Q: A tyrosine on a helical stretch of the target lies beside several strands, facing a two-helix minibinder. The target is a DUF5689 domain-containing protein from Pedobacter.

Target: MKKLVYVLFVSIAFVACRGEEKKVASPIFIENEVNKFITSNPDWGKDEATQEATTDKFQRKLINLSNEPGFLNGMPLKFSSVTDTTESGQAVKIANFIAYNDNNRPMGSLLNYAQLHIKGIVSDEQLKKLKVGENYTLQGNLQRQGKRADIKFIKVSDFRGYDLGKYTFLITGFEPLKKAEL

Starting binder: SEEELEAEMKELKKKYFKRREKAAEEAVANGDDNFSDLFEKFFKEMHKEMKKILREFEREQARQ

Predicted complex (target, then binder):
Amino acid sequence: MKKLVYVLFVSIAFVACRGEEKKVASPIFIENEVNKFITSNPDWGKDEATQEATTDKFQRKLINLSNEPGFLNGMPLKFSSVTDTTESGQAVKIANFIAYNDNNRPMGSLLNYAQLHIKGIVSDEQLKKLKVGENYTLQGNLQRQGKRADIKFIKVSDFRGYDLGKYTFLITGFEPLKKAEL
Amino acid sequence: SEEELEAEMKELKKKYFKRREKAAEEAVANGDDNFSDLFEKFFKEMHKEMKKILREFEREQARQ
């Protein structure tokens, strides 16, 4: 009896870590869409042929989703670094926003197992208001999608990880978030 | 001890996410922004360790 109860509890925890479950809608657009995709593809990762085909569908899905006006809605990202570059003879500043750890997230939250990289084109005025290491939600317009191959499915035994890819956005707004708790 | 298991997993997650953030900061300082490779590396390392913890927990439960 104890062994069976233990196995059921451990199995439930693993399912939650995979982000597979019915949920109340999240204010985070990407979390909702990725969770729906995972739920619609329960055999993802069970064999190589299915994994390859489903990953291809995932890549195409993410690329299409990045064209949605609300793609970045609610997505918490850390401002990590700035890169100065030149495009068409003009100086352009790229603010790198990446997925980050938040210890207040439940173990089963998709955001614990996902990576996203937003290259934000920012003005000097916007940059003055941004602080490295701080967390933000973003508003902006998609300028360029990264390579489809940047979108990856990562499997370790029963654990699943999702690299959601790289995207370049012209940043039109940002809102600070509270710093993640330890 | 399911509570001990959950606490151990939470601490492991915190450890590897902290290491990932530090590696990302060092990479940025060196002009490298390969965050996808860093994510994959630390995701794999963390979950190999999680699997070991679960196996040990299962062995302890089997002794009861």

How are substitutions judged?

A: Every structure and binding verdict here is computed rather than measured. Each step is compared with the running best. Residues belong to the binder unless marked as the target's.

Q: K10 on the first helix grazes target N103, and F43 on the second lies against target Y113, I154, V156 and F159 through G161. Would ordering K10R with F43L give me a better binder?

A: Yes, a better one by prediction, and both carry forward. R10 reaches target M107, L43 keeps target I154 and V156, and K13 gains a hydrogen bond to target M107's backbone. The smaller leucine may let the helices settle, though either substitution could be responsible.

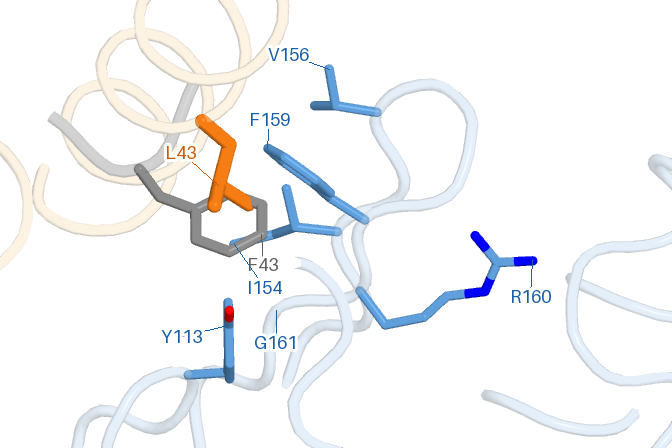
F43L near target Y113, I154, V156 and F159, with the old side chain gray, the new one orange and target residues blue. In every panel, a dashed line is a polar contact in that particular model; the text counts only contacts that most of the models share.

Q: E25 pairs with target K78, V28 touches target N96 and H117, F35 target Q115, and M50 target C17 and F159. After E25D, V28L, F35L and M50F, is binding more or less avid?

A: More avid, the predictions suggest, and all four stay. D25 keeps the salt bridge and hydrogen-bonds to target S80. L28 meets target N96 and I98, F50 meets target F14 and F159, and D33 gains a salt bridge to target K119. Better polar pairing and nonpolar packing may both contribute.

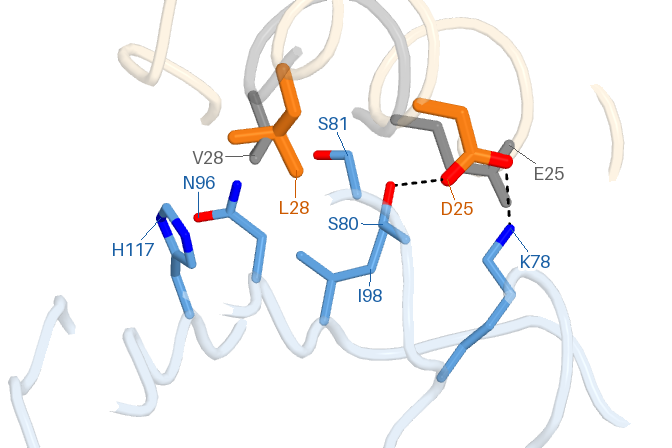
V28L and E25D near target K78, S80, N96 and I98.

Q: F17 rests on target N101, N112 and Y113, R20 skims the surface around target A114, L35 touches target Q115, and L43 target I154. Are F17E, R20A, L35Q and L43A likely to hurt?

A: Yes, badly in the prediction, which yields no reliable bound arrangement. Losing three hydrophobic side chains at once probably leaves too little to bury.

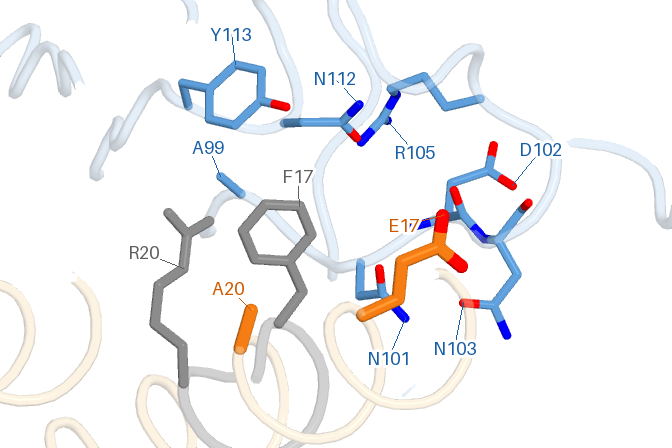
F17E and R20A overlaid on the earlier pose, near target N101, N112 and Y113.

Q: L35 touches target Q115 and M46 target F159, while L12 and Q61 have no lasting partner. Does the L12E, L35M, M46T, Q61L variant bind more tightly than the running best?

A: No, it is predicted to bind less tightly. M35 moves to target H117, and T46 only brushes target F159. Short, branched threonine may cost both packing and helix stability.

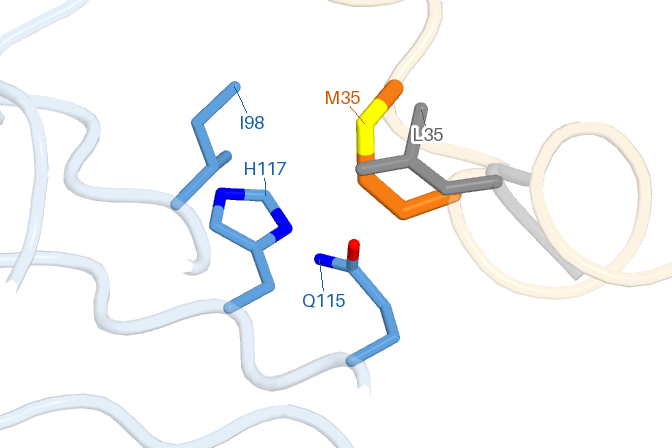
L35M near target I98, Q115 and H117.

Q: N34, in the connecting loop, grazes target K166, and L5, K51 and Q61 make no consistent contact. Would ordering L5W, N34S, K51L and Q61N get me a better binder?

A: No, an equivalent one by prediction, so the running best stands. W5 finds target F9 and the others find nothing, suggesting that this outlying contact adds little.

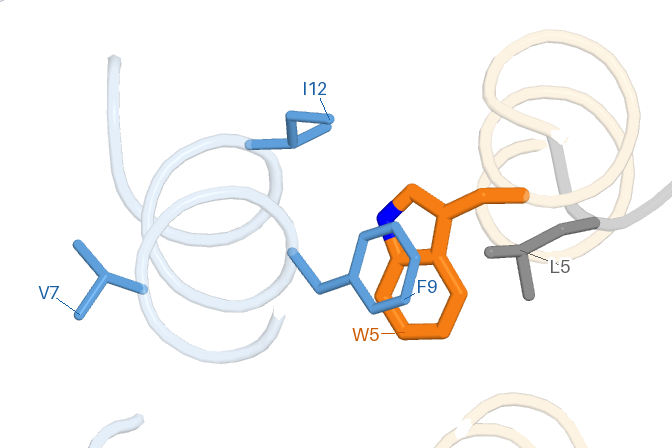
L5W near target V7, F9 and I12.

Q: E2 has no regular partner, K13 touches target M107 and N112, and F17 target N101, N112 and Y113. After E2L, K13R and F17N, is binding more or less avid?

A: Apparently neither; modelled binding is about the same, and nothing is kept. R13 retains only target N112 and N17 only target N101. L2 picks up target V5, L8 and F9, perhaps offsetting the losses.

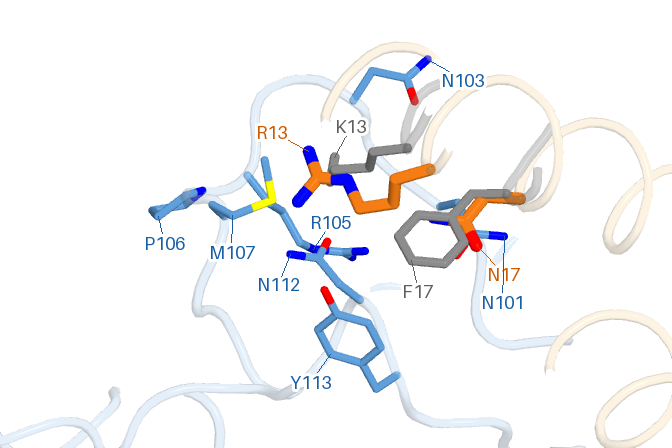
K13R and F17N near target N101, M107, N112 and Y113.

Q: D25 bonds to target K78 and S80, K44 lies on target V156, N34 grazes target K166, and E6 is unengaged. Are E6A, D25E, N34R and K44M likely to hurt?

A: Yes, the predicted loss is large. E25 keeps the salt bridge but loses target S80, and M44 still meets target V156. R34 might be repelled by nearby target lysines, but the contacts hardly explain so steep a drop.

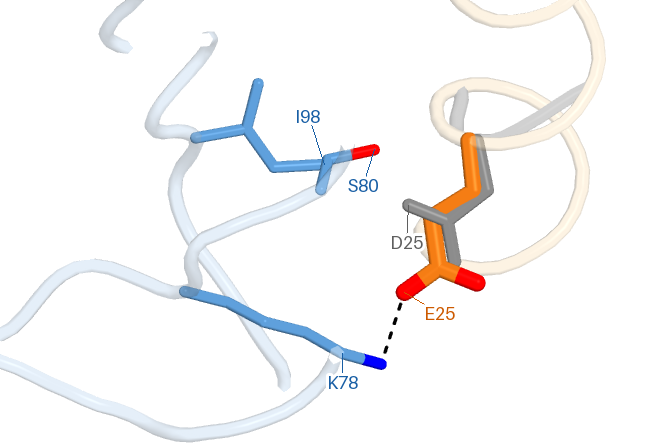
D25E near target K78, S80 and I98.

Q: S36 touches target K152 and hydrogen-bonds to target D163, R20 skims target A114 and its neighbours, and F57 is unengaged. Does the R20S, S36Y, F57I variant bind more tightly?

A: No, less tightly as computed. Y36 lies against target K152 and I154 without the hydrogen bond, S20 loses touch, and I57 brushes target V5. Serine's small hydroxyl probably suits that polar spot better.

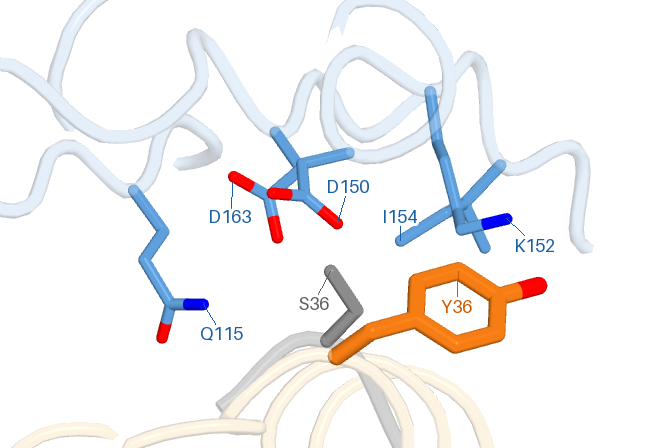
S36Y near target K152, I154 and D163.

Q: D25 holds target K78 and S80, E40 and K44 lie on target I154 and V156, and Q61 is free. Would ordering D25S, E40R, K44E and Q61I give me a better binder?

A: No, a worse one by prediction. S25 keeps target S80 but loses the salt bridge, R40 and E44 keep their partners, and I61 reaches target K2 and Y6. The altered charges may be responsible, though none is tested alone.

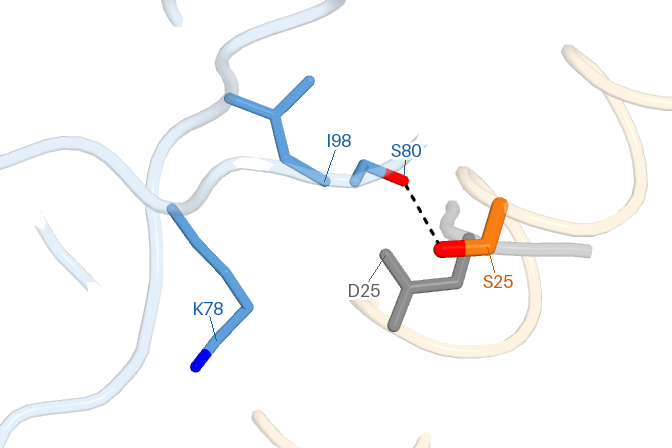
D25S near target K78, S80 and I98.

Q: Loop residue D33 forms salt bridges with target K119 and K166, L35 touches target Q115, and L12 and K51 are free. After L12F, D33Q, L35V and K51R, is binding more or less avid?

A: Far less avid, according to the predictions. Neutral Q33 loses both lysines, though V35 keeps target Q115 and F12 gains target M107. The missing negative charge is the likeliest cause.

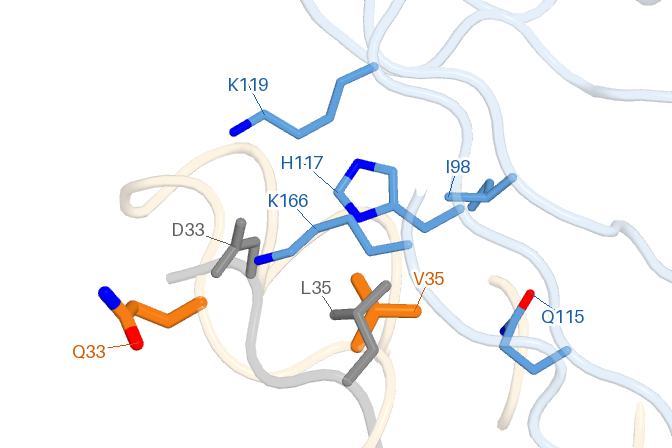
D33Q and L35V near target Q115, K119 and K166.

Q: K13 touches target M107 and N112, F17 target N101, N112 and Y113, and L28 target N96 and I98, while R20 skims target A114. Are K13R, F17H, R20K and L28Y likely to hurt?

A: Yes, the modelled interaction suffers greatly. Yet R13 gains hydrogen bonds to the backbone of target N103 and R105, and Y28 bonds to target H117. H17 keeps only target N101, but so does the tolerated N17, so crowding by tyrosine is a plausible suspect.

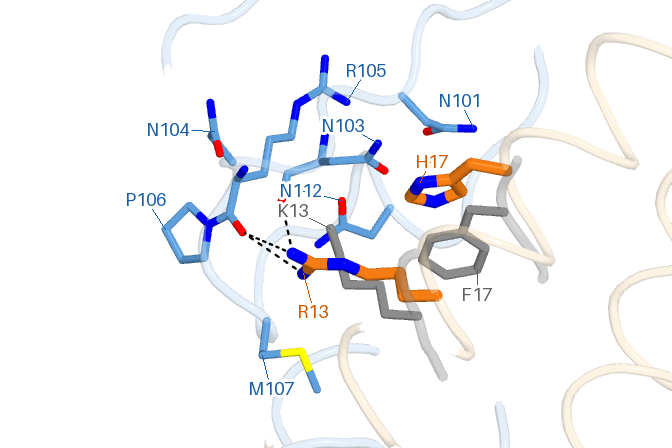
K13R and F17H near target N101, N103, R105 and N112.

Q: K13 touches target M107 and N112, K14 target N103, and A24 just reaches target I98. Does the K13R, K14A, A24M variant bind more tightly?

A: Yes, more tightly as predicted, and it becomes the running best. R13 hydrogen-bonds to target N112 and the backbone of target N103, R105 and P106, while M24 reaches target Q115. Arginine's several donors suit exposed carbonyls. Since K13R also appears in unimproved variants, the room left by A14 or the packing of M24 may matter.

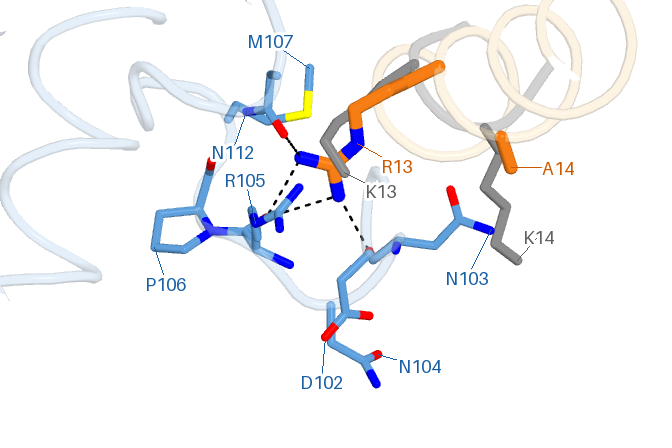
K13R and K14A near target N103, R105, P106 and N112.

Q: E21 forms a salt bridge with target K78, and E2 is free. Would ordering E2L with E21D give me a better binder?

A: No, the prediction is a worse one. L2 touches target F9, while D21 abandons the lysine for target Y100 and N101. The shorter acid may pull this helix into a poorer fit.

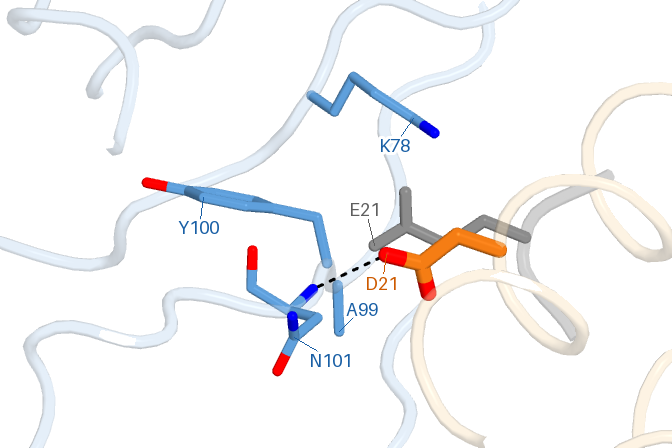
E21D near target K78, Y100 and N101.

Q: S36 hydrogen-bonds to target K152 and D163, H47 lies on target V156 and F159, and R20 and E58 graze target N112 and K3 respectively. After R20H, S36K, H47V and E58Y, is binding more or less avid?

A: Much less avid in the model, and the binder shifts position. K36 pairs with target D150 instead, V47 keeps its partners, and R13 loses its bond to target N112. As with tyrosine, a large residue at 36 seems to fit poorly.

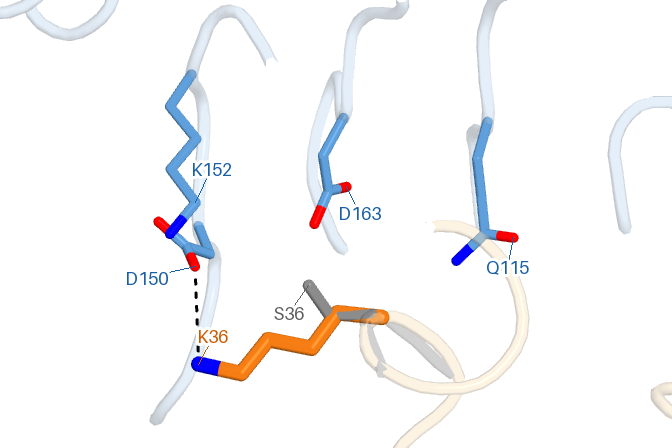
S36K near target D150, K152 and D163.

Q: D25 bonds to target K78 and S80, while E6 and L54 are unengaged. Are E6V, D25Y and L54M likely to hurt?

A: No, the predicted interaction stays about the same, and the running best remains. Y25 rests on target S81, and M54 on target L8 and F9. Both salt bridges to target K78 vanish, so they appear replaceable, perhaps by this new packing.

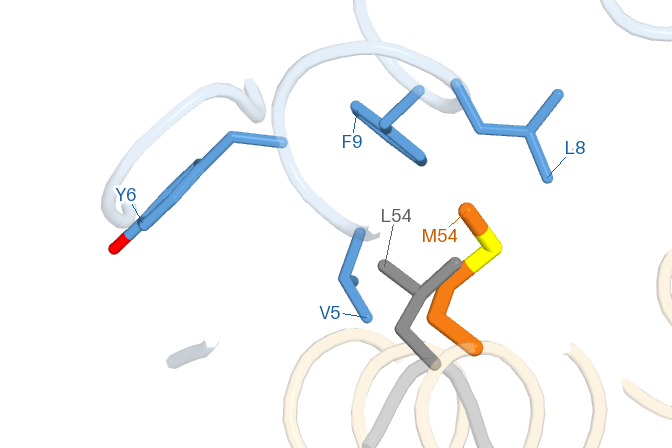
L54M near target V5, Y6, L8 and F9.

Q: M9 grazes target M107, F17 touches target N101 and N112, E21 pairs with target K78, and M24 meets target Q115. Does the M9L, F17N, E21D, M24K variant bind more tightly?

A: No, it is expected to bind less tightly. N17, D21 and K24 hydrogen-bond to target N103, N101 and Q115 respectively. These exposed bonds compete with water and may not repay the lost salt bridge and nonpolar surface.

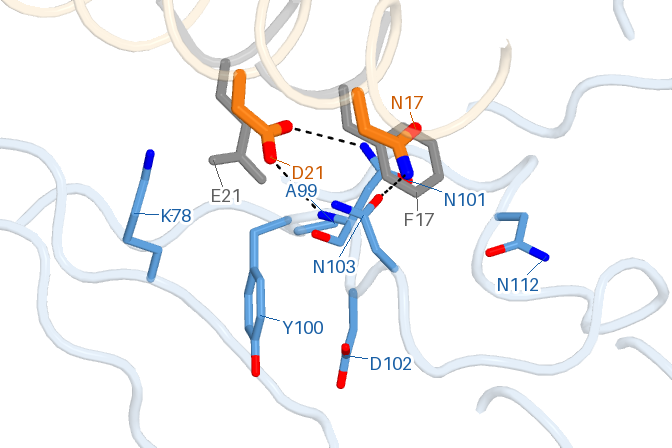
E21D and F17N near target K78, N101, N103 and N112.

Q: E21 pairs with target K78, L28 touches target N96, F50 lies on target M107 and F159, and E58 grazes target K3. Would ordering E21G, L28Y, F50Y and E58Q give me a better binder?

A: No, a far worse one by prediction. G21 loses the salt bridge, Y50 loses target M107, and Y28 again bonds to target H117. R10 and R13 each lose a hydrogen bond, so tyrosine's bulk or glycine's flexibility may unsettle the first helix.

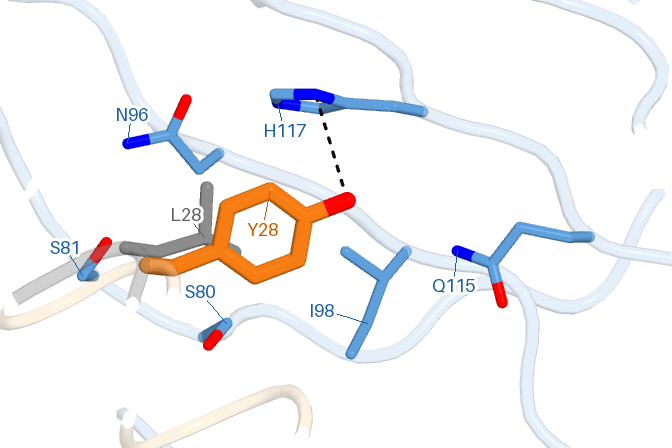
L28Y near target N96, I98 and H117.

Q: Which design is best overall?

A: The one from step 12, predicted to be far better than the start, with a confidently modelled interface. It carries K10R, K13R, K14A, A24M, E25D, V28L, F35L, F43L and M50F.

Final binder: SEEELEAEMRELRAKYFKRREKAMDEALANGDDNLSDLFEKFLKEMHKEFKKILREFEREQARQ

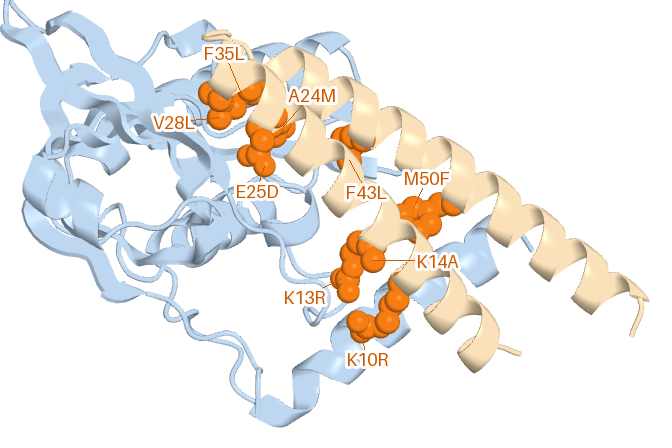
The final complex, with the target pale blue, the binder pale orange and side chains differing from the start as orange spheres.

Q: What does this target want from a binder?

A: The predictions favor a hydrophobic second helix, with F39 against target Y113, I154 and Y162, L43 on target I154, M46 on target Y113, and H47 and F50 on target F159. They favor arginines at 10 and 13 for the backbone of the target's N103 to P106 loop, and nonpolar F17, M24 and L28 along the first helix. An acid at 33 suits target K119 and K166, and a small serine at 36 suits target D163. E21 and D25 complement target K78, though less indispensably.

Substitutions come in groups, so individual blame is uncertain. Still, the predictions argue against bulk at 36, tyrosine at 28, aspartate at 21, neutralizing 33 and stripping several hydrophobic contacts together. Extra packing on the target's N-terminal stretch brings no clear predicted gain.